# A nanobody against an acyl carrier protein from Candidatus Accumulibacter

The serine of an Asp-Ser-Leu motif, where acyl carrier proteins typically carry their phosphopantetheine arm, marks one edge of this binding site. The target is an acyl carrier protein, or one domain of it, from an unclassified Candidatus Accumulibacter, and the binder is a 118-residue nanobody. All structures and binding outcomes here are computed, and none has been tested by experiment.

Target sequence: MNELFALIAAALKLPPSAIEPGTSMKNTPAWDSLAHMELIIGIEDRYQVILDADEIADMSSVASIITQLAKRGLVDDAA

Starting nanobody: EVQLQESGGGLVQAGGSLRLSCAASGSSFTILIAGWYRQAPGKQREVVAVIESDGDANYVDSVKGRFTISRDNAKNTVYLQMNSLKPEDTAVYYCNVLARGDTLSYEWGKGTLVTVSS

Here is the predicted structure of the unmutated complex.
């Protein structure tokens, strides 16, 4: 989980403290199309996966990214 | 689905120019988002430029003012015009698209090598 938040913060060029589950493309000006694609390729590289188009379409918020990765067993969405 | 072919790479002197092309082929589709990415030896891939369906383009800071991404919807082709090339731009350049046809497609090209000599 800390690795994912660090990855997201780096792609958005924001401090990790600015990243929370409600952080989304709609409420975060730094999350433009360039940052989004950097985040997507960062996830694929870090977790050694190939995301499909439907998963990518659902990755517009931190919460939805966690949900999609948890479906693949790559992150723990609960303690 | 959609297949991508990059071309236009090669060896060029510093200060020179190259134009990369990414031709998308397949049955009836529309490119929603397209981009150029690069990976230098020993480094992770980085985003270089992204263009949306309305032509809105964004660039990584290191290439702003030197590189221009564009698209020709009639040919389903995405271009990267690279001017004022530097040795630091040496990398394999990849095209990637998110396209809508009967279903969504997320496709990568095979890459084209750009080498910039000093």

Numbering is sequential along each chain and follows no antibody scheme. Each variant is built on, and compared with, the template, meaning the best design so far.

## The starting interface

The mostly helical target site runs from Ser33 across a hydrophobic strip of Leu34, Met37 and Ile41 to the acidic Glu44 and Asp45, with Ala53 and Ile56 alongside. The nanobody covers the strip with framework residues Tyr37, Val47 and Trp108 and with Val50 of CDR2, while framework Arg45 pairs with both acids. In CDR2, Glu52 and Asn58 hydrogen-bond to target Ser33. In CDR3, Leu98, Leu104 and Tyr106 meet target Ala53, and the tyrosine also reaches Ile56 and Glu44.

## CDR2 and CDR3 across the site

Variant 1 swaps Glu52 to Val, Tyr59 to His and Tyr106 to Met, and predicted binding is much weaker. Valine cannot reproduce the glutamate's hydrogen bond to target Ser33, nor methionine the tyrosine's bond to target Glu44, whereas Tyr59 only grazes target Leu34. The model finds no reliable placement for the variant, and the three effects cannot be separated.

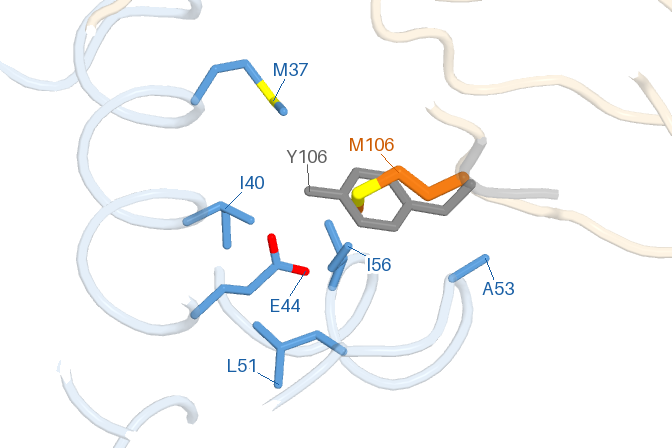
Tyr106 to Met, laid onto the template's pose near target Glu44, Ala53 and Ile56, with the old side chain gray, the new one orange and target residues blue. The close-ups each come from a single predicted structure, whose polar contacts are dashed; the text goes by what most predictions agree on, which may be fewer bonds.

Variant 2 combines Leu32 to Asp in CDR1 with Glu52 to Asp and Asn58 to Arg. Predicted binding weakens. Binder Leu32 has no lasting contact, but the other swaps alter both partners of target Ser33, and the shorter aspartate at 52 may fall short of it. With no dependable pose, this remains conjecture.

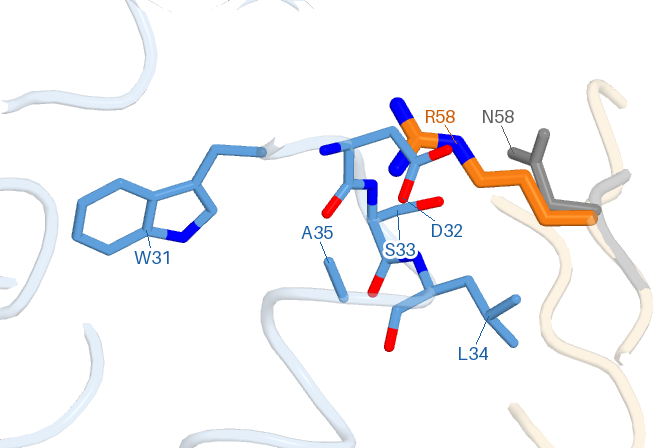
Asn58 to Arg, overlaid on the template's pose beside target Asp32, Ser33 and Leu34.

In variant 3, Val50 to Ala, Leu98 to Asn and Tyr106 to Thr give far weaker predicted binding. The original residues cover target Ser33, Leu34, Met37, Ala53 and Ile56 between them, and each replacement is smaller or more polar. Lost hydrophobic coverage is a plausible cause, though the complex is too uncertain to show it.

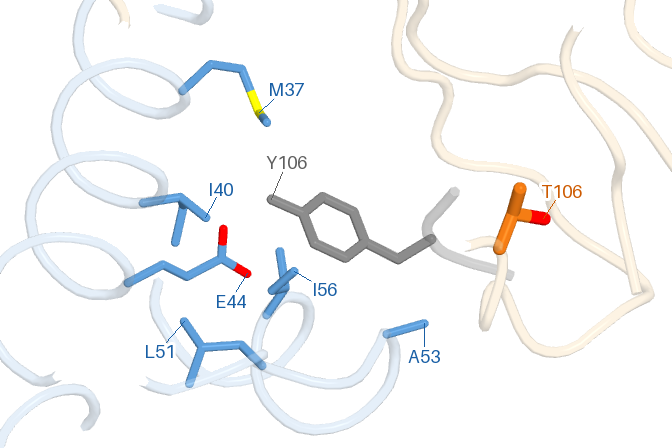
Tyr106 to Thr, superimposed on the template's pose near target Glu44, Ala53 and Ile56.

Variant 4 carries Tyr59 to Phe, Leu104 to Arg and Tyr106 to Met, and is predicted to bind more weakly. The nanobody shifts on the target. Arg104 leaves target Ala53 for Ile50 and a salt bridge with Glu44, Met106 moves onto target Gln48, Val49 and Ile50, and Phe59 still just brushes Leu34. Binder Leu98 and Arg100 pick up target Met37 and Ala53, respectively, but framework Arg45 loses Ile41 and both its salt bridges. The new contacts apparently do not repay the old ones.

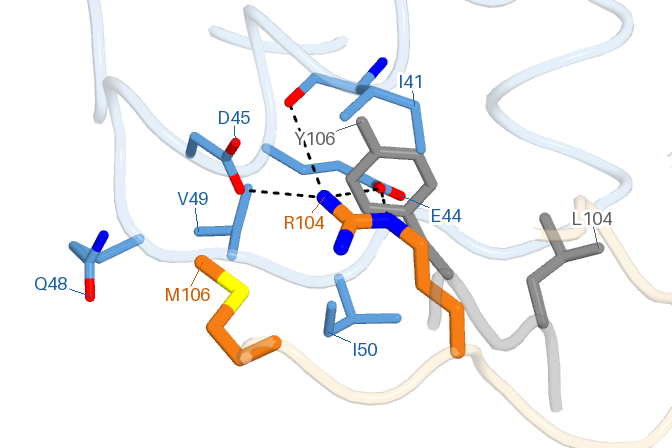
Tyr106 to Met and Leu104 to Arg, with the old binder laid onto the new pose near target Glu44, Gln48, Val49 and Ile50.

Variant 5 changes only Tyr106 to Gln, and predicted binding becomes much weaker. The tyrosine lies against target Ala53 and Ile56 while hydrogen-bonding to Glu44. Glutamine can donate a hydrogen bond but has no broad ring, and the variant finds no clear pose, which suggests that a polar tip alone is insufficient.

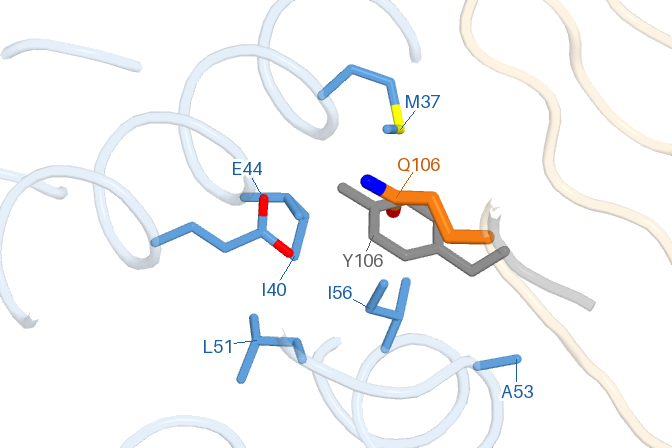
Tyr106 to Gln, placed on the template's pose among target Glu44, Leu51, Ala53 and Ile56.

Variant 6 brings together Tyr59 to Thr, Ser105 to Arg and Tyr106 to His, with far weaker predicted binding. Tyr59 and Ser105 only skim target Leu34 and Ala53, respectively. Suspicion therefore falls on histidine, whose shorter, more polar ring may not span the gap to target Glu44, but the swap is not isolated and the pose is unresolved.

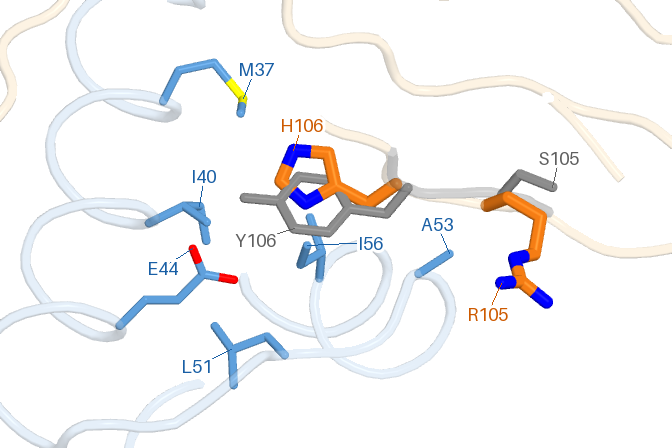
Tyr106 to His and Ser105 to Arg, laid onto the template's pose near target Glu44, Ala53 and Ile56.

## CDR2 and the serine edge

Variant 7, Asp56 to Thr in CDR2, leaves predicted binding about the same. Neither side chain holds a contact with the target, so removing this negative charge seems to matter little. The starting design remains the template.

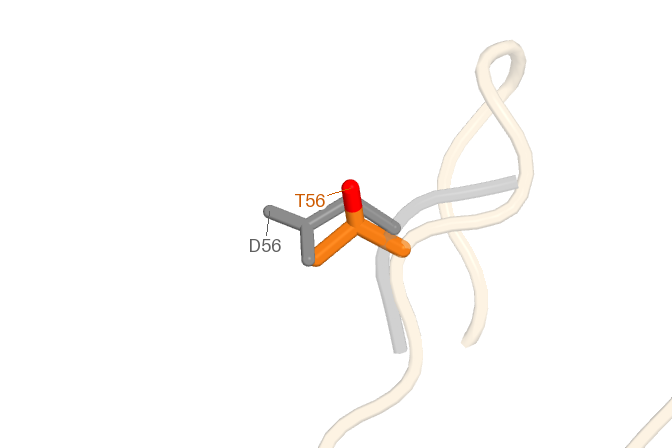
Asp56 to Thr, with no target residue close enough to draw.

With Asn58 to Ile, variant 8 has much weaker predicted binding. The asparagine's hydrogen bond to target Ser33 is impossible for an isoleucine side chain, and no trustworthy pose emerges. The branched hydrocarbon may also fit poorly beside target Asp32 and Ser33, so the lost bond need not be the whole explanation.

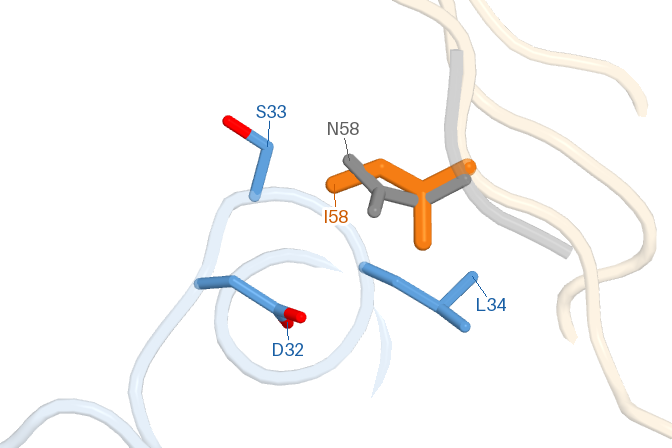
Asn58 to Ile beside target Asp32, Ser33 and Leu34.

Variant 9 joins Ser28 to Ile in CDR1 with Asp56 to Thr and Asn58 to Arg. Predicted binding is stronger. In place of the asparagine's bond to target Ser33, Arg58 lies against target Asp32 and Leu34 and forms a salt bridge with the aspartate, a natural pairing on this acidic surface. Positions 28 and 56 stay out of contact, so arginine is the likeliest contributor, although it is not tested alone. All three swaps enter the template.

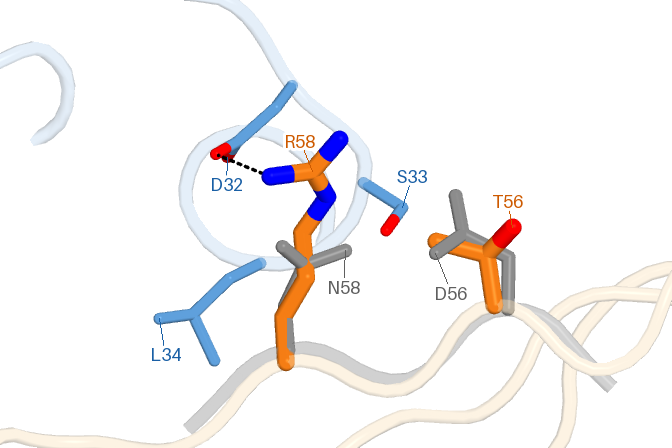
Asn58 to Arg and Asp56 to Thr, shown with target Asp32, Ser33 and Leu34.

Variant 10 swaps Ser53 to Ala in CDR2, with no appreciable change in predicted binding. This position makes no sustained contact with or without its hydroxyl, and the template keeps serine.

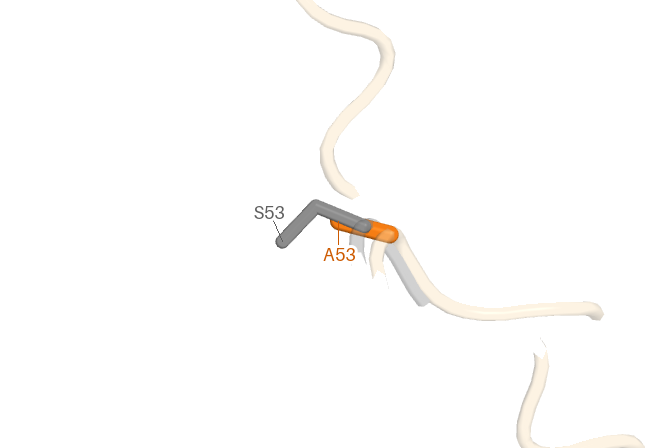
Ser53 to Ala, with no target residue within drawing range.

## The hydrophobic strip and its polar borders

Variant 11, Tyr106 to Glu, is predicted to bind far more weakly. It replaces the ring that covers target Ala53 and Ile56 with a carboxylate that would face target Glu44. Charge repulsion could compound the lost packing, though the model cannot place the variant with confidence.

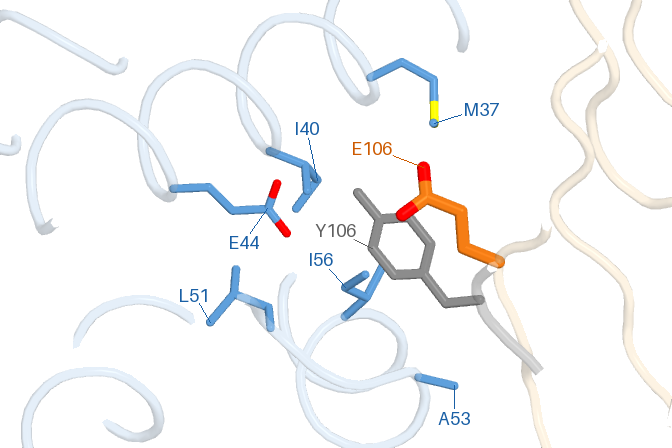
Tyr106 to Glu near target Glu44, Ala53 and Ile56.

Variant 12 makes three swaps, Ile33 to Phe in CDR1, Ser105 to Thr and Tyr106 to Phe, and predicted binding is much weaker. Phe106 retains a ring but lacks the hydroxyl that bonds to target Glu44. Binder Ile33 rests on target Met37, where a phenyl ring could crowd the interface, while Ser105 is marginal. No convincing pose is available to distinguish these possibilities.

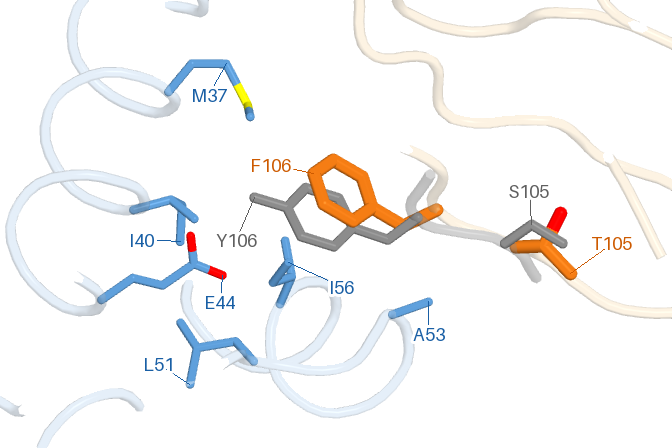
Tyr106 to Phe and Ser105 to Thr, overlaid on the template's pose near target Met37, Glu44 and Ala53.

In variant 13, Glu52 to Gln alone makes predicted binding much weaker. Glutamine still touches and hydrogen-bonds to target Ser33, but Arg58 loses its packing against target Asp32 and Leu104 loses target Ala53. These modest changes do not readily explain so large a drop. The carboxylate may be the better acceptor for the serine, or may help position nearby residues.

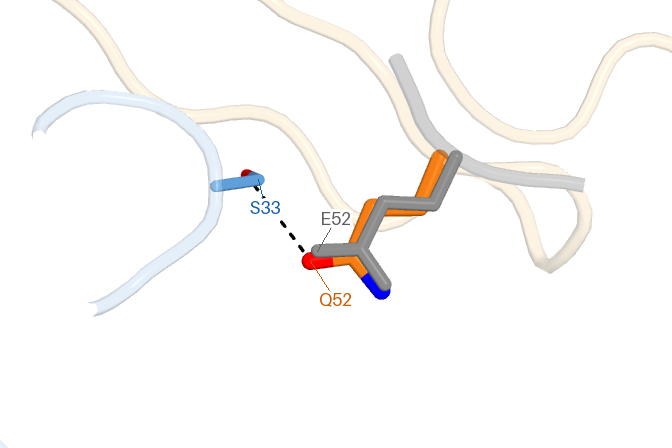
Glu52 to Gln next to target Ser33.

Variant 14 swaps Leu98 to Ile in CDR3 and strengthens predicted binding. In this template the leucine makes only glancing contact with target Ala53, whereas isoleucine settles against target Met37. Moving the branch closer to the backbone seems to suit that flexible, nonpolar side chain at the center of the site. Ile98 is carried forward.

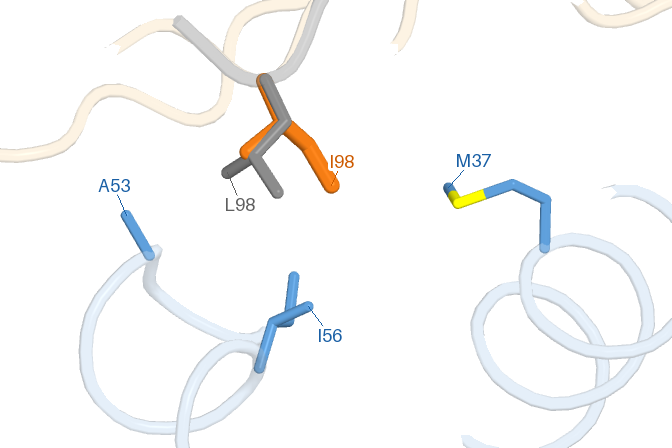
Leu98 to Ile among target Met37, Ala53 and Ile56.

Variant 15 applies Tyr106 to Gln to the updated template, and predicted binding is again far weaker. Here the tyrosine touches target Leu51 as well as Glu44, Ala53 and Ile56, and the glutamine variant has no well-defined pose. The intervening swaps evidently do not compensate for losing it.

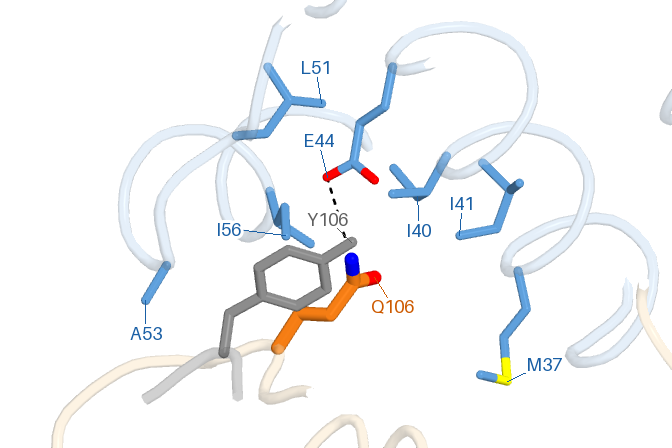
Tyr106 to Gln near target Glu44, Leu51, Ala53 and Ile56.

For variant 16, Arg58 to Pro, predicted binding is essentially unchanged. Proline keeps the contact with target Leu34 but gives up target Asp32, salt bridge included. That bridge thus appears dispensable, which tempers the reading of variant 9. Since isoleucine fares poorly here in the starting design, shape or backbone preference may count for more than charge. Arg58 stays in the template.

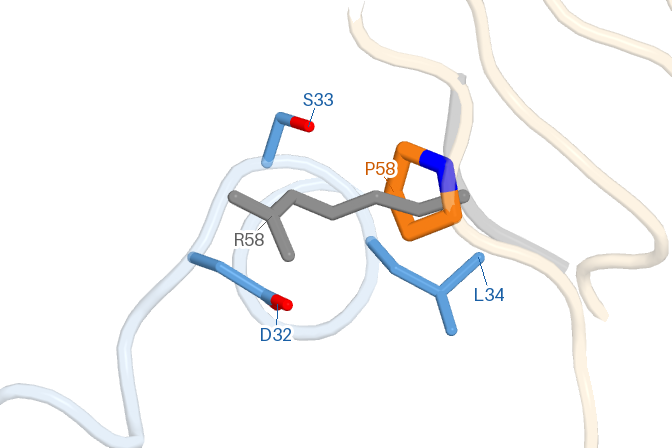
Arg58 to Pro beside target Asp32, Ser33 and Leu34.

Variant 17 combines Ile28 to Thr, Ser53 to Ala and Tyr106 to Trp. Its predicted binding is much weaker. Tryptophan keeps the hydrogen bond to target Glu44 and the packing on Ala53 and Ile56, but trades packing on Glu44 and Leu51 for Met37 and Ile40. Binder Ile98 meanwhile loses target Met37. As the other two positions are out of contact, the larger ring plausibly displaces a useful neighbor, though this swap is not isolated.

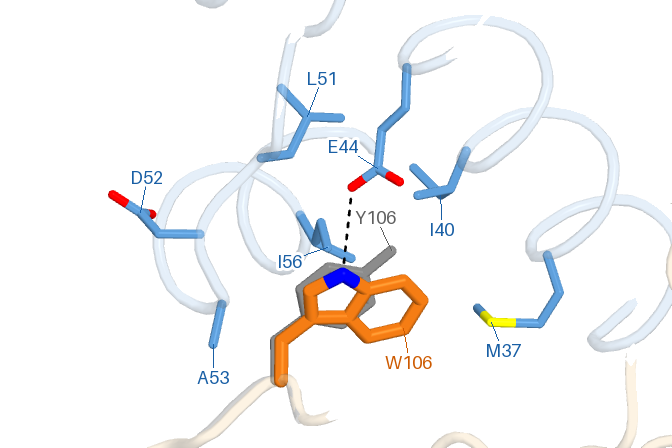
Tyr106 to Trp among target Met37, Ile40, Glu44, Ala53 and Ile56.

Variant 18 tests Tyr106 to Met by itself, and predicted binding is far weaker. Methionine still covers target Ala53 and Ile56 but loses Leu51 and all contact with Glu44. Together with the glutamine and tryptophan variants, this suggests that the position needs packing and a hydrogen bond in tyrosine's particular geometry.

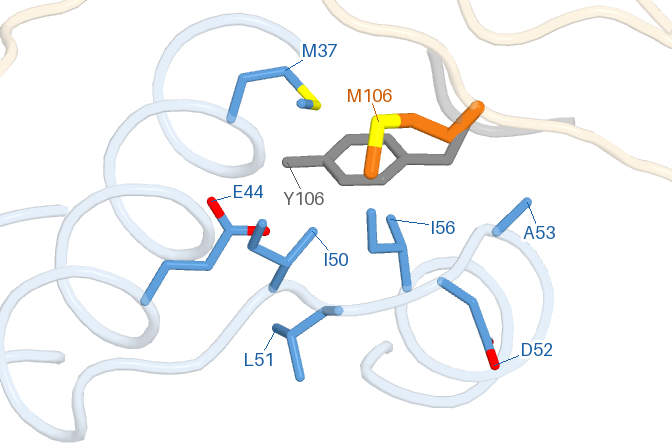
Tyr106 to Met near target Glu44, Leu51, Ala53 and Ile56.

## CDR1 and the periphery

Variant 19 swaps binder Leu32 to Asp, giving stronger predicted binding. Neither residue maintains contact with the target, although framework Val60 now meets target Leu34. The contacts do not explain the gain, which may come indirectly from the loop's conformation. The swap is kept. Because it and Arg58 both appear in improved designs, Glu52 to Asp becomes the main suspect in variant 2.

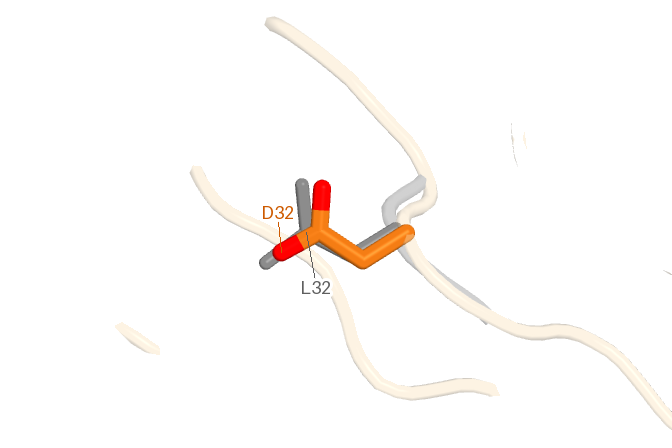
Binder Leu32 to Asp, with no target residue near enough to show.

## The resulting complex

Variant 19 is the best design overall, with a confidently modelled interface and much stronger predicted binding than the start. It carries Ser28 to Ile, Leu32 to Asp, Asp56 to Thr, Asn58 to Arg and Leu98 to Ile. In this model, Arg58 also hydrogen-bonds to target Ser33, and Tyr106 extends to target Ile40.

Final nanobody: EVQLQESGGGLVQAGGSLRLSCAASGSIFTIDIAGWYRQAPGKQREVVAVIESDGTARYVDSVKGRFTISRDNAKNTVYLQMNSLKPEDTAVYYCNVIARGDTLSYEWGKGTLVTVSS

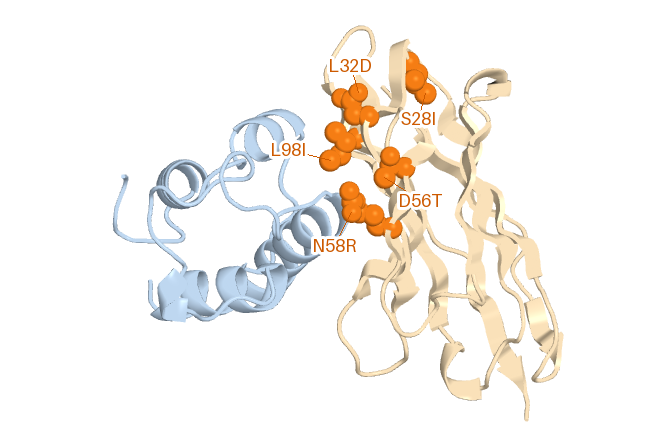
The whole final complex, with the target pale blue, the binder pale orange and side chains that differ from the start as orange spheres.

## What this target wants from a binder

The predictions favor nonpolar coverage of target Leu34, Met37 and Ile41, with polar partners at both ends. Binder Tyr37, Val47, Val50, Val60 and Trp108 supply much of that coverage, and isoleucine outperforms leucine at 98, where it reaches target Met37. Framework Arg45 complements target Glu44 and Asp45, and Leu104 covers target Ala53, although neither is tested alone.

The clearest preference is for tyrosine at binder position 106, with its ring among target Ile40, Leu51, Ala53 and Ile56 and its hydroxyl at Glu44. Every variant that replaces it has weaker predicted binding. At the other end, position 52 favors glutamate opposite target Ser33, with even glutamine a poor substitute. Position 58 accepts arginine or proline against target Leu34. Away from the contact surface, positions 53 and 56 tolerate the small swaps tried, and position 32 favors aspartate over leucine.

The predictions argue against replacing Tyr106 or Glu52, placing isoleucine at 58, crowding Ile98 away from target Met37, or gaining a new salt bridge at the expense of those made by Arg45.